# A minibinder against bacterial ribonuclease P protein

We start with a 70-residue, three-helix minibinder that sits against its target, the protein component of bacterial ribonuclease P, mainly through its third helix.

Target sequence: MGLSPAKERFCFPKRLVIKKSREFNLVFRQGKRFGGCGFSLVFLENGYGFSRIGISVNRRIKGAVRRNRIKRIIRESFRLNRKIYPQCADLVFVVWPDFDLRSPAEITAAVAKINGFDPAEK

Starting design: NEEAFLEYAYQVLNRFKDALEAGASEEERDAYTDRFFYLRELARENGIDPEAFQQVFAKFELLVVLFDDD

Structure prediction before any mutation:
């Protein structure tokens, strides 16, 4: 059985894609997706010599202090734990209201679990 | 059945996209978000192919990311 008619009609809004980074759209369309407890992580290998991180905190999570804190701990996890994350990839965290991780260490543990992470470094 | 469920889910996705492009209120956007989380629970409970539903949910998440202010 083929695709549903509704699926065939779906296309992403071109107007907002132009206003948002092309890289976010590309990461979501081609990247590898993982679901965590209260967040999603999507990443796509890039052609740069470094990784980049984007963080979308759902607007239902209220309070500038809380929203900025969530961004900070995710960024800190990324910076401190490079070997858990791909080195040359664009990464996007999507944070949902049931997110309850409170420290960079908790973020690192959650990400490691999603990857089936075993630090099989050298 | 699975085909009808997925068709419905994509219809809701298209309505969400249209509402976002039309400037949907925060309440309307929240209602769509609640609907997609409910659909995910329902898909699991009714044995809908997880990969097929994940395609719908991923598109929903992208719409949220593109339209959210941060």
């Amino acid at each position: 059985m083929g695709l549903s008619p509704a699926k065939e009609r779906f296309c992403f809004p071109k107007r907002l894609v132009i206003k948002k980074s092309r890289e976010f759209n590309l990461v979501f369309r081609q990247g590898k997706r993982f679901g965590g407890c209260g967040f999603s992580l999507v990443f796509l290998e890039n052609g740069y010599g470094f990784s980049r991180i984007g963080i979308s905190v759902n607007r239902r999570i209220k309070g500038a202090v809380r929203r900025n804190r969530i961004k900070r701990i995710i960024r800190e996890s990324f910076r401190l734990n490079r070997k858990i994350y791909p080195q040359c990839a664009d990464l996007v965290f999507v944070v949902w209201p049931d997110f309850d991780l409170r420290s960079p260490a908790e973020i690192t543990a959650a990400v490691a679990k999603i990857n089936g992470f075993d630090p099989a470094e050298k | 059945n699975e085909e009808a469920f997925l068709e419905y889910a994509y219809q809701v996705l298209n309505r969400f996209k249209d509402a976002l492009e039309a400037g949907a209120s925060e309440e309307e956007r929240d209602a769509y978000t609640d609907r997609f989380f409910y659909l995910r629970e329902l898909a699991r409970e009714n044995g809908i192919d997880p990969e097929a539903f994940q395609q719908v949910f991923a598109k929903f998440e992208l719409l949220v990311v593109l339209f959210d202010d941060d």

Along that helix, the binder's Phe60, Glu61 and Val64 meet the target's Trp96, while Leu62 and Val65 rest on the target's Phe28. The second helix offers Asp30 and Asp34 to a basic target loop carrying Arg59 and Arg60, and the first lies along the target's N-terminal stretch.

Nothing here rests on a binding measurement: every structure and every effect is predicted. Each trial is built on, and compared with, the best design so far, which we'll call the working design.

## Trial 1: R40K

We begin with R40K, and predicted binding is enhanced. The binder's Arg40, in the second helix, has no steady partner. Lysine sits near the target's Arg33, a like charge, while the binder's Phe57 gains contact with Arg33 and its Lys59 leaves the target's Phe12. These changes don't clearly explain the gain, but Lys40 joins the working design.

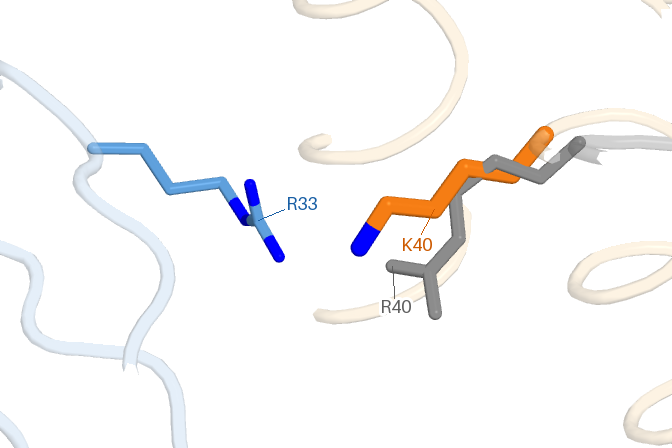
R40K beside the target's Arg33, with the old side chain in gray, the new one in orange and target residues in blue. In every panel, a dashed line is a polar contact in that particular model; only those that persist from model to model count as bonds in the text.

## Trial 2: E61K

With E61K introduced, predicted affinity falls sharply. The binder's Glu61 forms a salt bridge with the target's Arg33 and hydrogen bonds with Ser40 and Trp96. With lysine, the model finds no convincing placement for the binder, probably because a positive group faces Arg33 and cannot accept those hydrogen bonds. Glu61 stays.

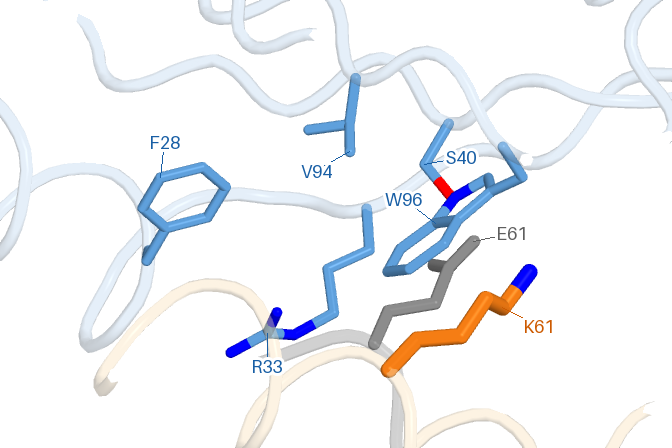
E61K among the target's Phe28, Arg33, Ser40, Val94 and Trp96.

## Trial 3: A58G

For A58G, the affinity prediction comes back flat. The binder's Ala58, in the third helix, only grazes the target's Phe28 and Arg33, and glycine does the same. The methyl group seems to contribute little, and the working design is unchanged.

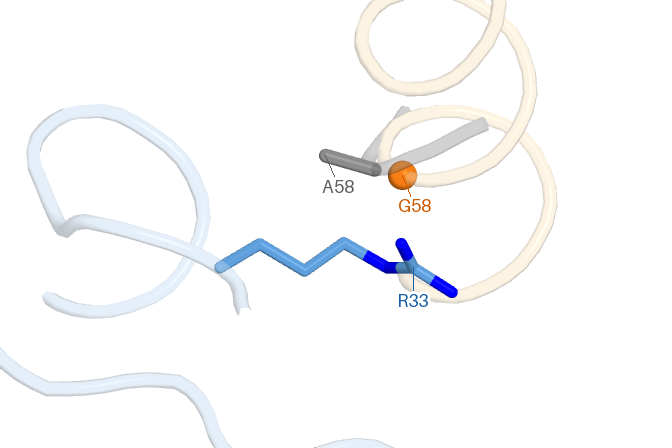
A58G near the target's Arg33.

## Trial 4: D68V

All told, the D68V variant is predicted to bind far more weakly. Asp68, in the binder's tail, hydrogen-bonds to the target's Asn58 and the backbone of Arg59. Valine leaves the binding mode uncertain. Its hydrocarbon side chain can make neither bond, which plausibly loosens the hold on this loop. We keep aspartate.

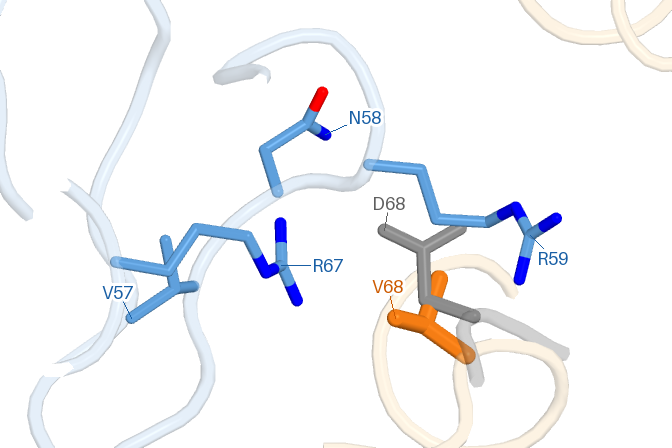
D68V with the target's Val57, Asn58, Arg59 and Arg67.

## Trial 5: D30W and L62F

Pair D30W with L62F, and predicted binding is greatly diminished. The binder's Asp30 forms salt bridges with the target's Arg59 and Arg60, and its Leu62 rests on Asn25 and Phe28. The variant has no reliable pose. Lost charge pairing or added bulk could be responsible, and we can't separate the two substitutions. Neither is kept.

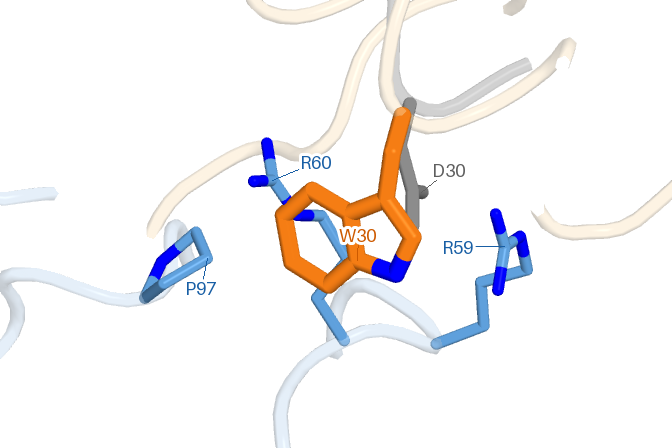
D30W, laid onto the earlier pose, with the target's Arg59, Arg60 and Pro97.

## Trial 6: Q54R

With Q54R in place, computed affinity falls. The binder's Gln54 lies against the target's Arg33 and hydrogen-bonds to its backbone, whereas arginine hardly reaches it. Losing that bond and adding a like charge are both likely costs, so Gln54 stays.

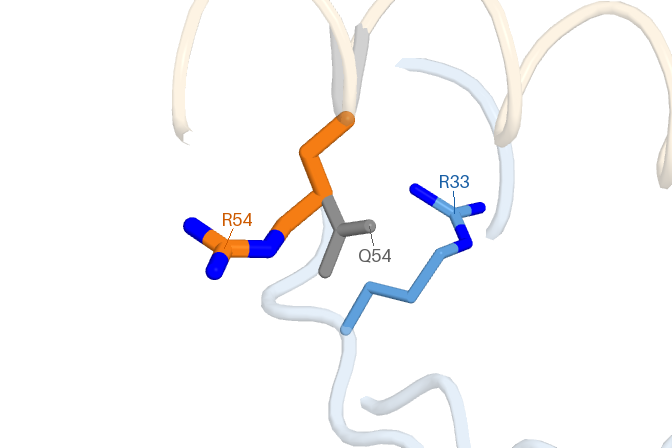
Q54R beside the target's Arg33.

## Trial 7: E61R

For E61R, the affinity prediction is far down. As with lysine, the model cannot settle on a complex. Arginine is a good hydrogen-bond donor, but Glu61's links to the target's Arg33, Ser40 and Trp96 appear to call for a negatively charged acceptor. Glutamate is retained.

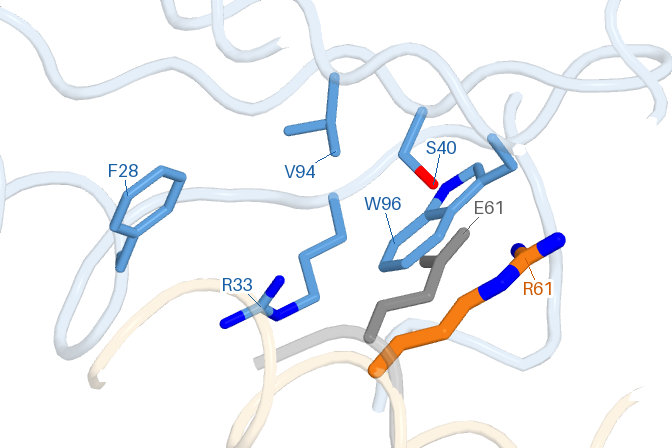
E61R among the target's Phe28, Arg33, Ser40, Val94 and Trp96.

## Trial 8: T33W and D68E

Taken together, T33W and D68E give a variant expected to bind far more weakly. The binder's Thr33 touches the target's Trp96, and Asp68 bonds to Asn58 and Arg59. No trustworthy pose emerges. Tryptophan may crowd the interface, or the longer glutamate may misplace its carboxylate; this trial can't tell us which. Both are dropped.

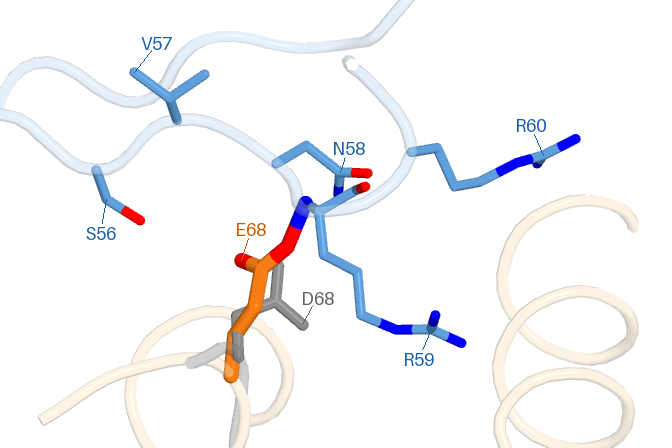
D68E along the target's Ser56, Val57, Asn58, Arg59 and Arg60.

## Trial 9: Q55A

In the Q55A mutant, predicted binding is preserved. The binder's Gln55 bonds to the target's Lys7 in the starting model, but has no lasting contact in the working design, and neither does alanine. There is apparently little to lose, and we leave Gln55 as it is.

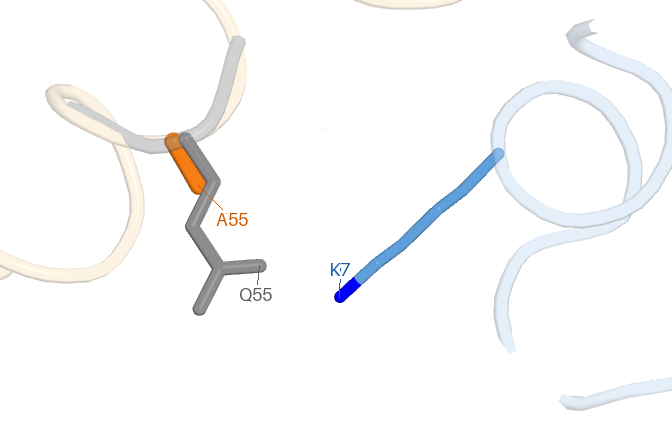
Q55A near the target's Lys7.

## Trial 10: F37M

With F37M introduced, predicted affinity rises. The binder's Phe37 touches only the target's Trp96, while methionine reaches Trp96, Pro97 and Asp98. A flexible chain may follow this loop better than a rigid ring.

The neighbours adjust too: the binder's Lys40 leaves the target's Arg33 for a salt bridge with Asp98, Phe57 moves from Arg33 to Trp96, and Thr33 picks up Arg60, though Val65 loses Ser56. Met37 is carried forward.

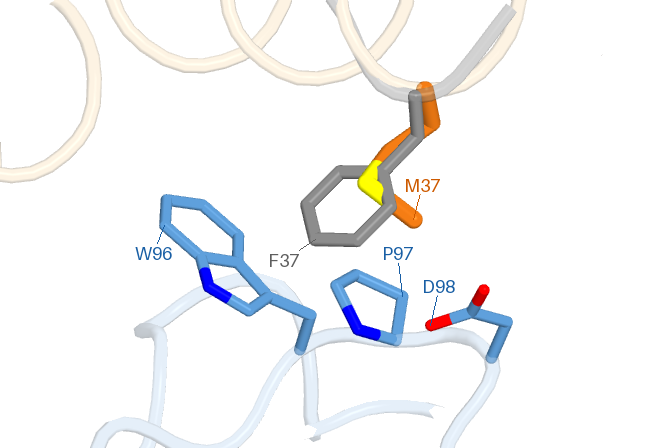
F37M with the target's Trp96, Pro97 and Asp98, the old binder laid onto the new pose.

## Trial 11: F57Q

For F57Q, the affinity prediction is about level. Like the binder's Phe57, glutamine lies against the target's Trp96, and it adds a hydrogen bond to Ser40. Elsewhere, contacts are traded: the binder's Asp30 loses its salt bridge to Arg59, while Glu26 gains one to the target's Lys62. Gains and losses may cancel, and Phe57 stays.

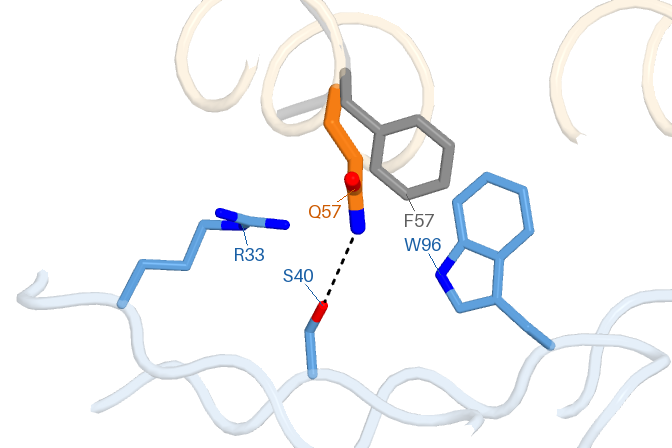
F57Q with the target's Arg33, Ser40 and Trp96, the old binder laid onto the new pose.

## Trial 12: E26K

On balance, the E26K variant is predicted to bind more strongly. The binder's Glu26, early in the second helix, forms a salt bridge with the target's Arg59. Lysine still lies against Arg59, but now as a like charge. We might expect that to hurt, so the contacts don't account for the result. Lys26 enters the working design.

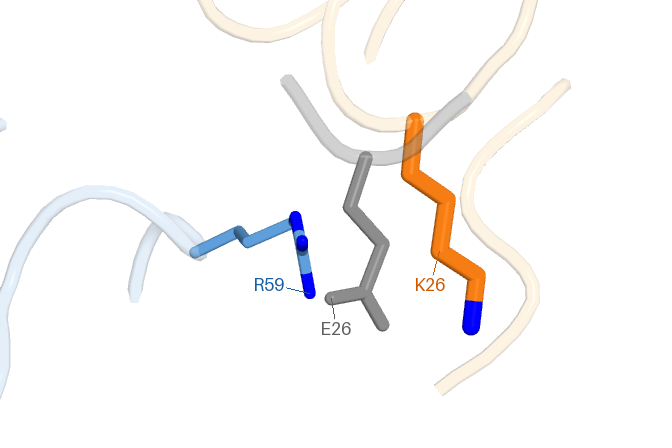
E26K beside the target's Arg59.

## Trial 13: E41R and A58G

Combine E41R with A58G, and predicted binding is enhanced. Neither glutamate nor arginine at binder position 41 holds a target contact. Gly58 touches the target's Arg33 less than alanine does, and the backbone of the binder's Gln54 gains a hydrogen bond to Arg33. A58G alone made no difference earlier, but in a different background, so we can't assign the credit. Both substitutions are kept.

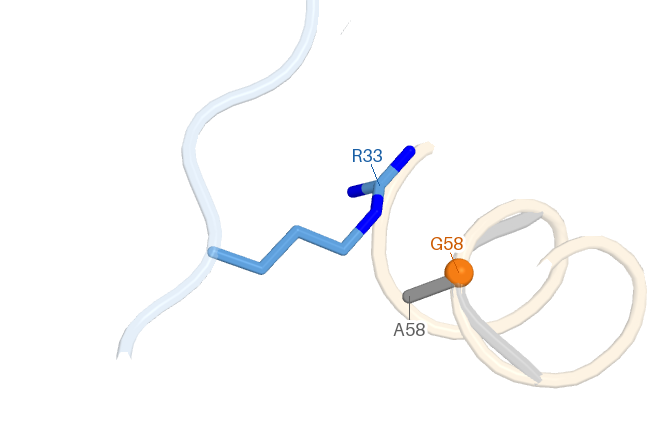
A58G near the target's Arg33, the old binder laid onto the new pose.

## Trial 14: D30E

With D30E introduced, modelled affinity falls. The binder's Asp30 bridges the target's Arg59 and Arg60, whereas glutamate pairs with Arg60 and Lys62. The binder's Asp68 gains contact with Arg59. The charge is the same, so the shorter reach of aspartate seems to suit the arginine pair better. Asp30 remains.

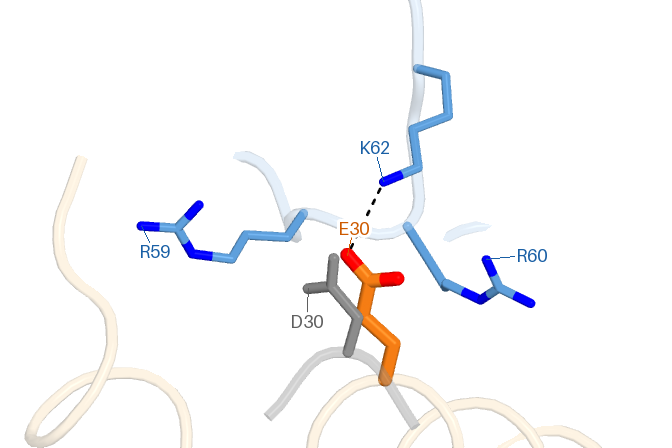
D30E with the target's Arg59, Arg60 and Lys62.

## Trial 15: K26V

For K26V, the affinity prediction barely moves. Valine rests against the target's Arg59 just as the binder's Lys26 does. This suggests that the earlier gain came from removing glutamate more than from adding a positive charge. We stay with lysine.

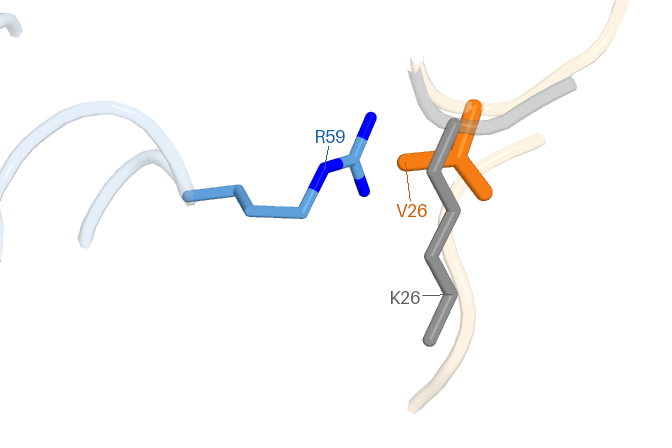
K26V beside the target's Arg59.

## Trial 16: E61Y

Overall, the E61Y variant is predicted to bind far more weakly. Tyrosine touches the target's Phe28, Arg33, Val42, Val94 and Trp96, but the binder shifts, and Glu61's salt bridge and hydrogen bonds are gone. The binder's Met37 also loses Asp98. Broader packing apparently cannot replace the carboxylate, so Glu61 stays.

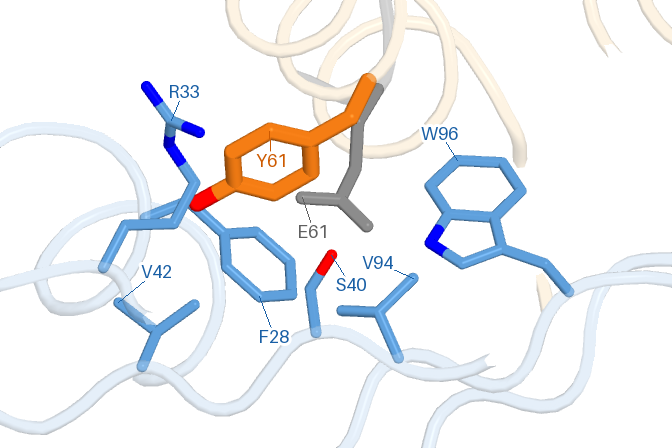
E61Y among the target's Phe28, Arg33, Ser40, Val42, Val94 and Trp96.

## Trial 17: L62R

In the L62R mutant, predicted binding is essentially preserved. The binder's Leu62 leans on the target's Phe28. Arginine instead hydrogen-bonds to that residue's backbone and approaches the like-charged Arg29, in a shifted pose. The new bond may offset the lost packing, and we keep leucine.

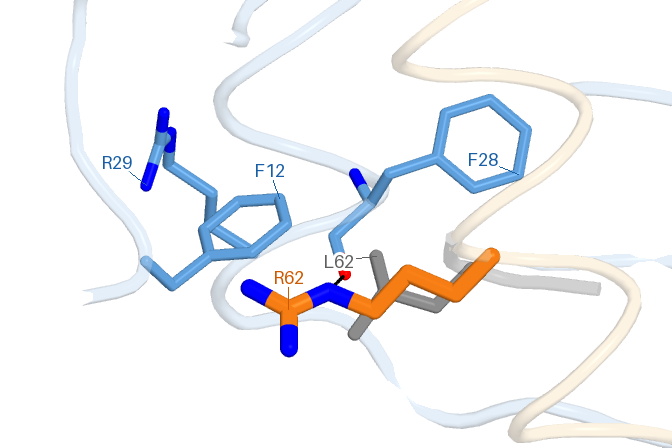
L62R with the target's Phe12, Phe28 and Arg29.

## Trial 18: T33V and D69N

With T33V and D69N introduced, predicted affinity falls. Valine keeps the contacts that the binder's Thr33 makes with the target's Arg60 and Trp96. In the tail, Asp69 only brushes the target's Lys20, and asparagine has no steady partner. A hydroxyl and a negative charge are lost together, but the contacts don't reveal which matters. Neither substitution is kept.

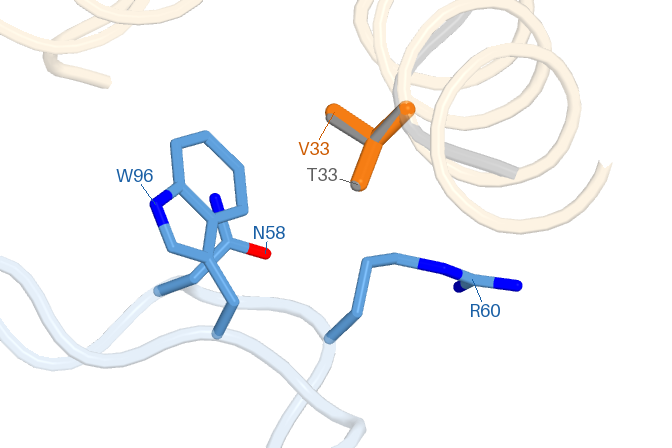
T33V with the target's Asn58, Arg60 and Trp96.

## What this target wants

The best design comes from trial 13 and carries E26K, F37M, R40K, E41R and A58G. It is predicted to bind far better than the start, with a confidently modelled interface.

Final design: NEEAFLEYAYQVLNRFKDALEAGASKEERDAYTDRFMYLKRLARENGIDPEAFQQVFGKFELLVVLFDDD

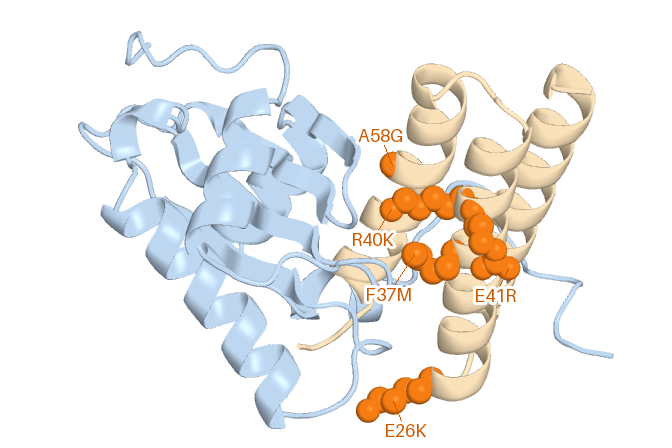
The whole final complex, with the target in pale blue, the binder in pale orange and side chains that differ from the start as orange spheres.

Above all, the predictions favor precisely placed acids: glutamate at binder position 61 for the target's Arg33, Ser40 and Trp96, and aspartate at 30 for Arg59 and Arg60. They also favor keeping Asp68, although only its backbone bonds to the target, at Lys20, in the final model.

Nonpolar side chains carry much of the rest. The binder's Phe57, Phe60 and Val64 gather on the target's Trp96, and Val65 covers Phe24, Phe28 and Val94, though of these only position 57 is tested. A flexible methionine is favored at 37, with Lys40 reaching the target's Asp98, and glutamine at 54 for Arg33. Positions 55, 57, 58 and 62 tolerate the single substitutions tried.

The predictions argue against a basic or aromatic residue at 61, arginine at 54, valine at 68 and a longer acid at 30. And basic as this target is, an acid is not favored everywhere: at 26, lysine or valine is expected to serve better than glutamate.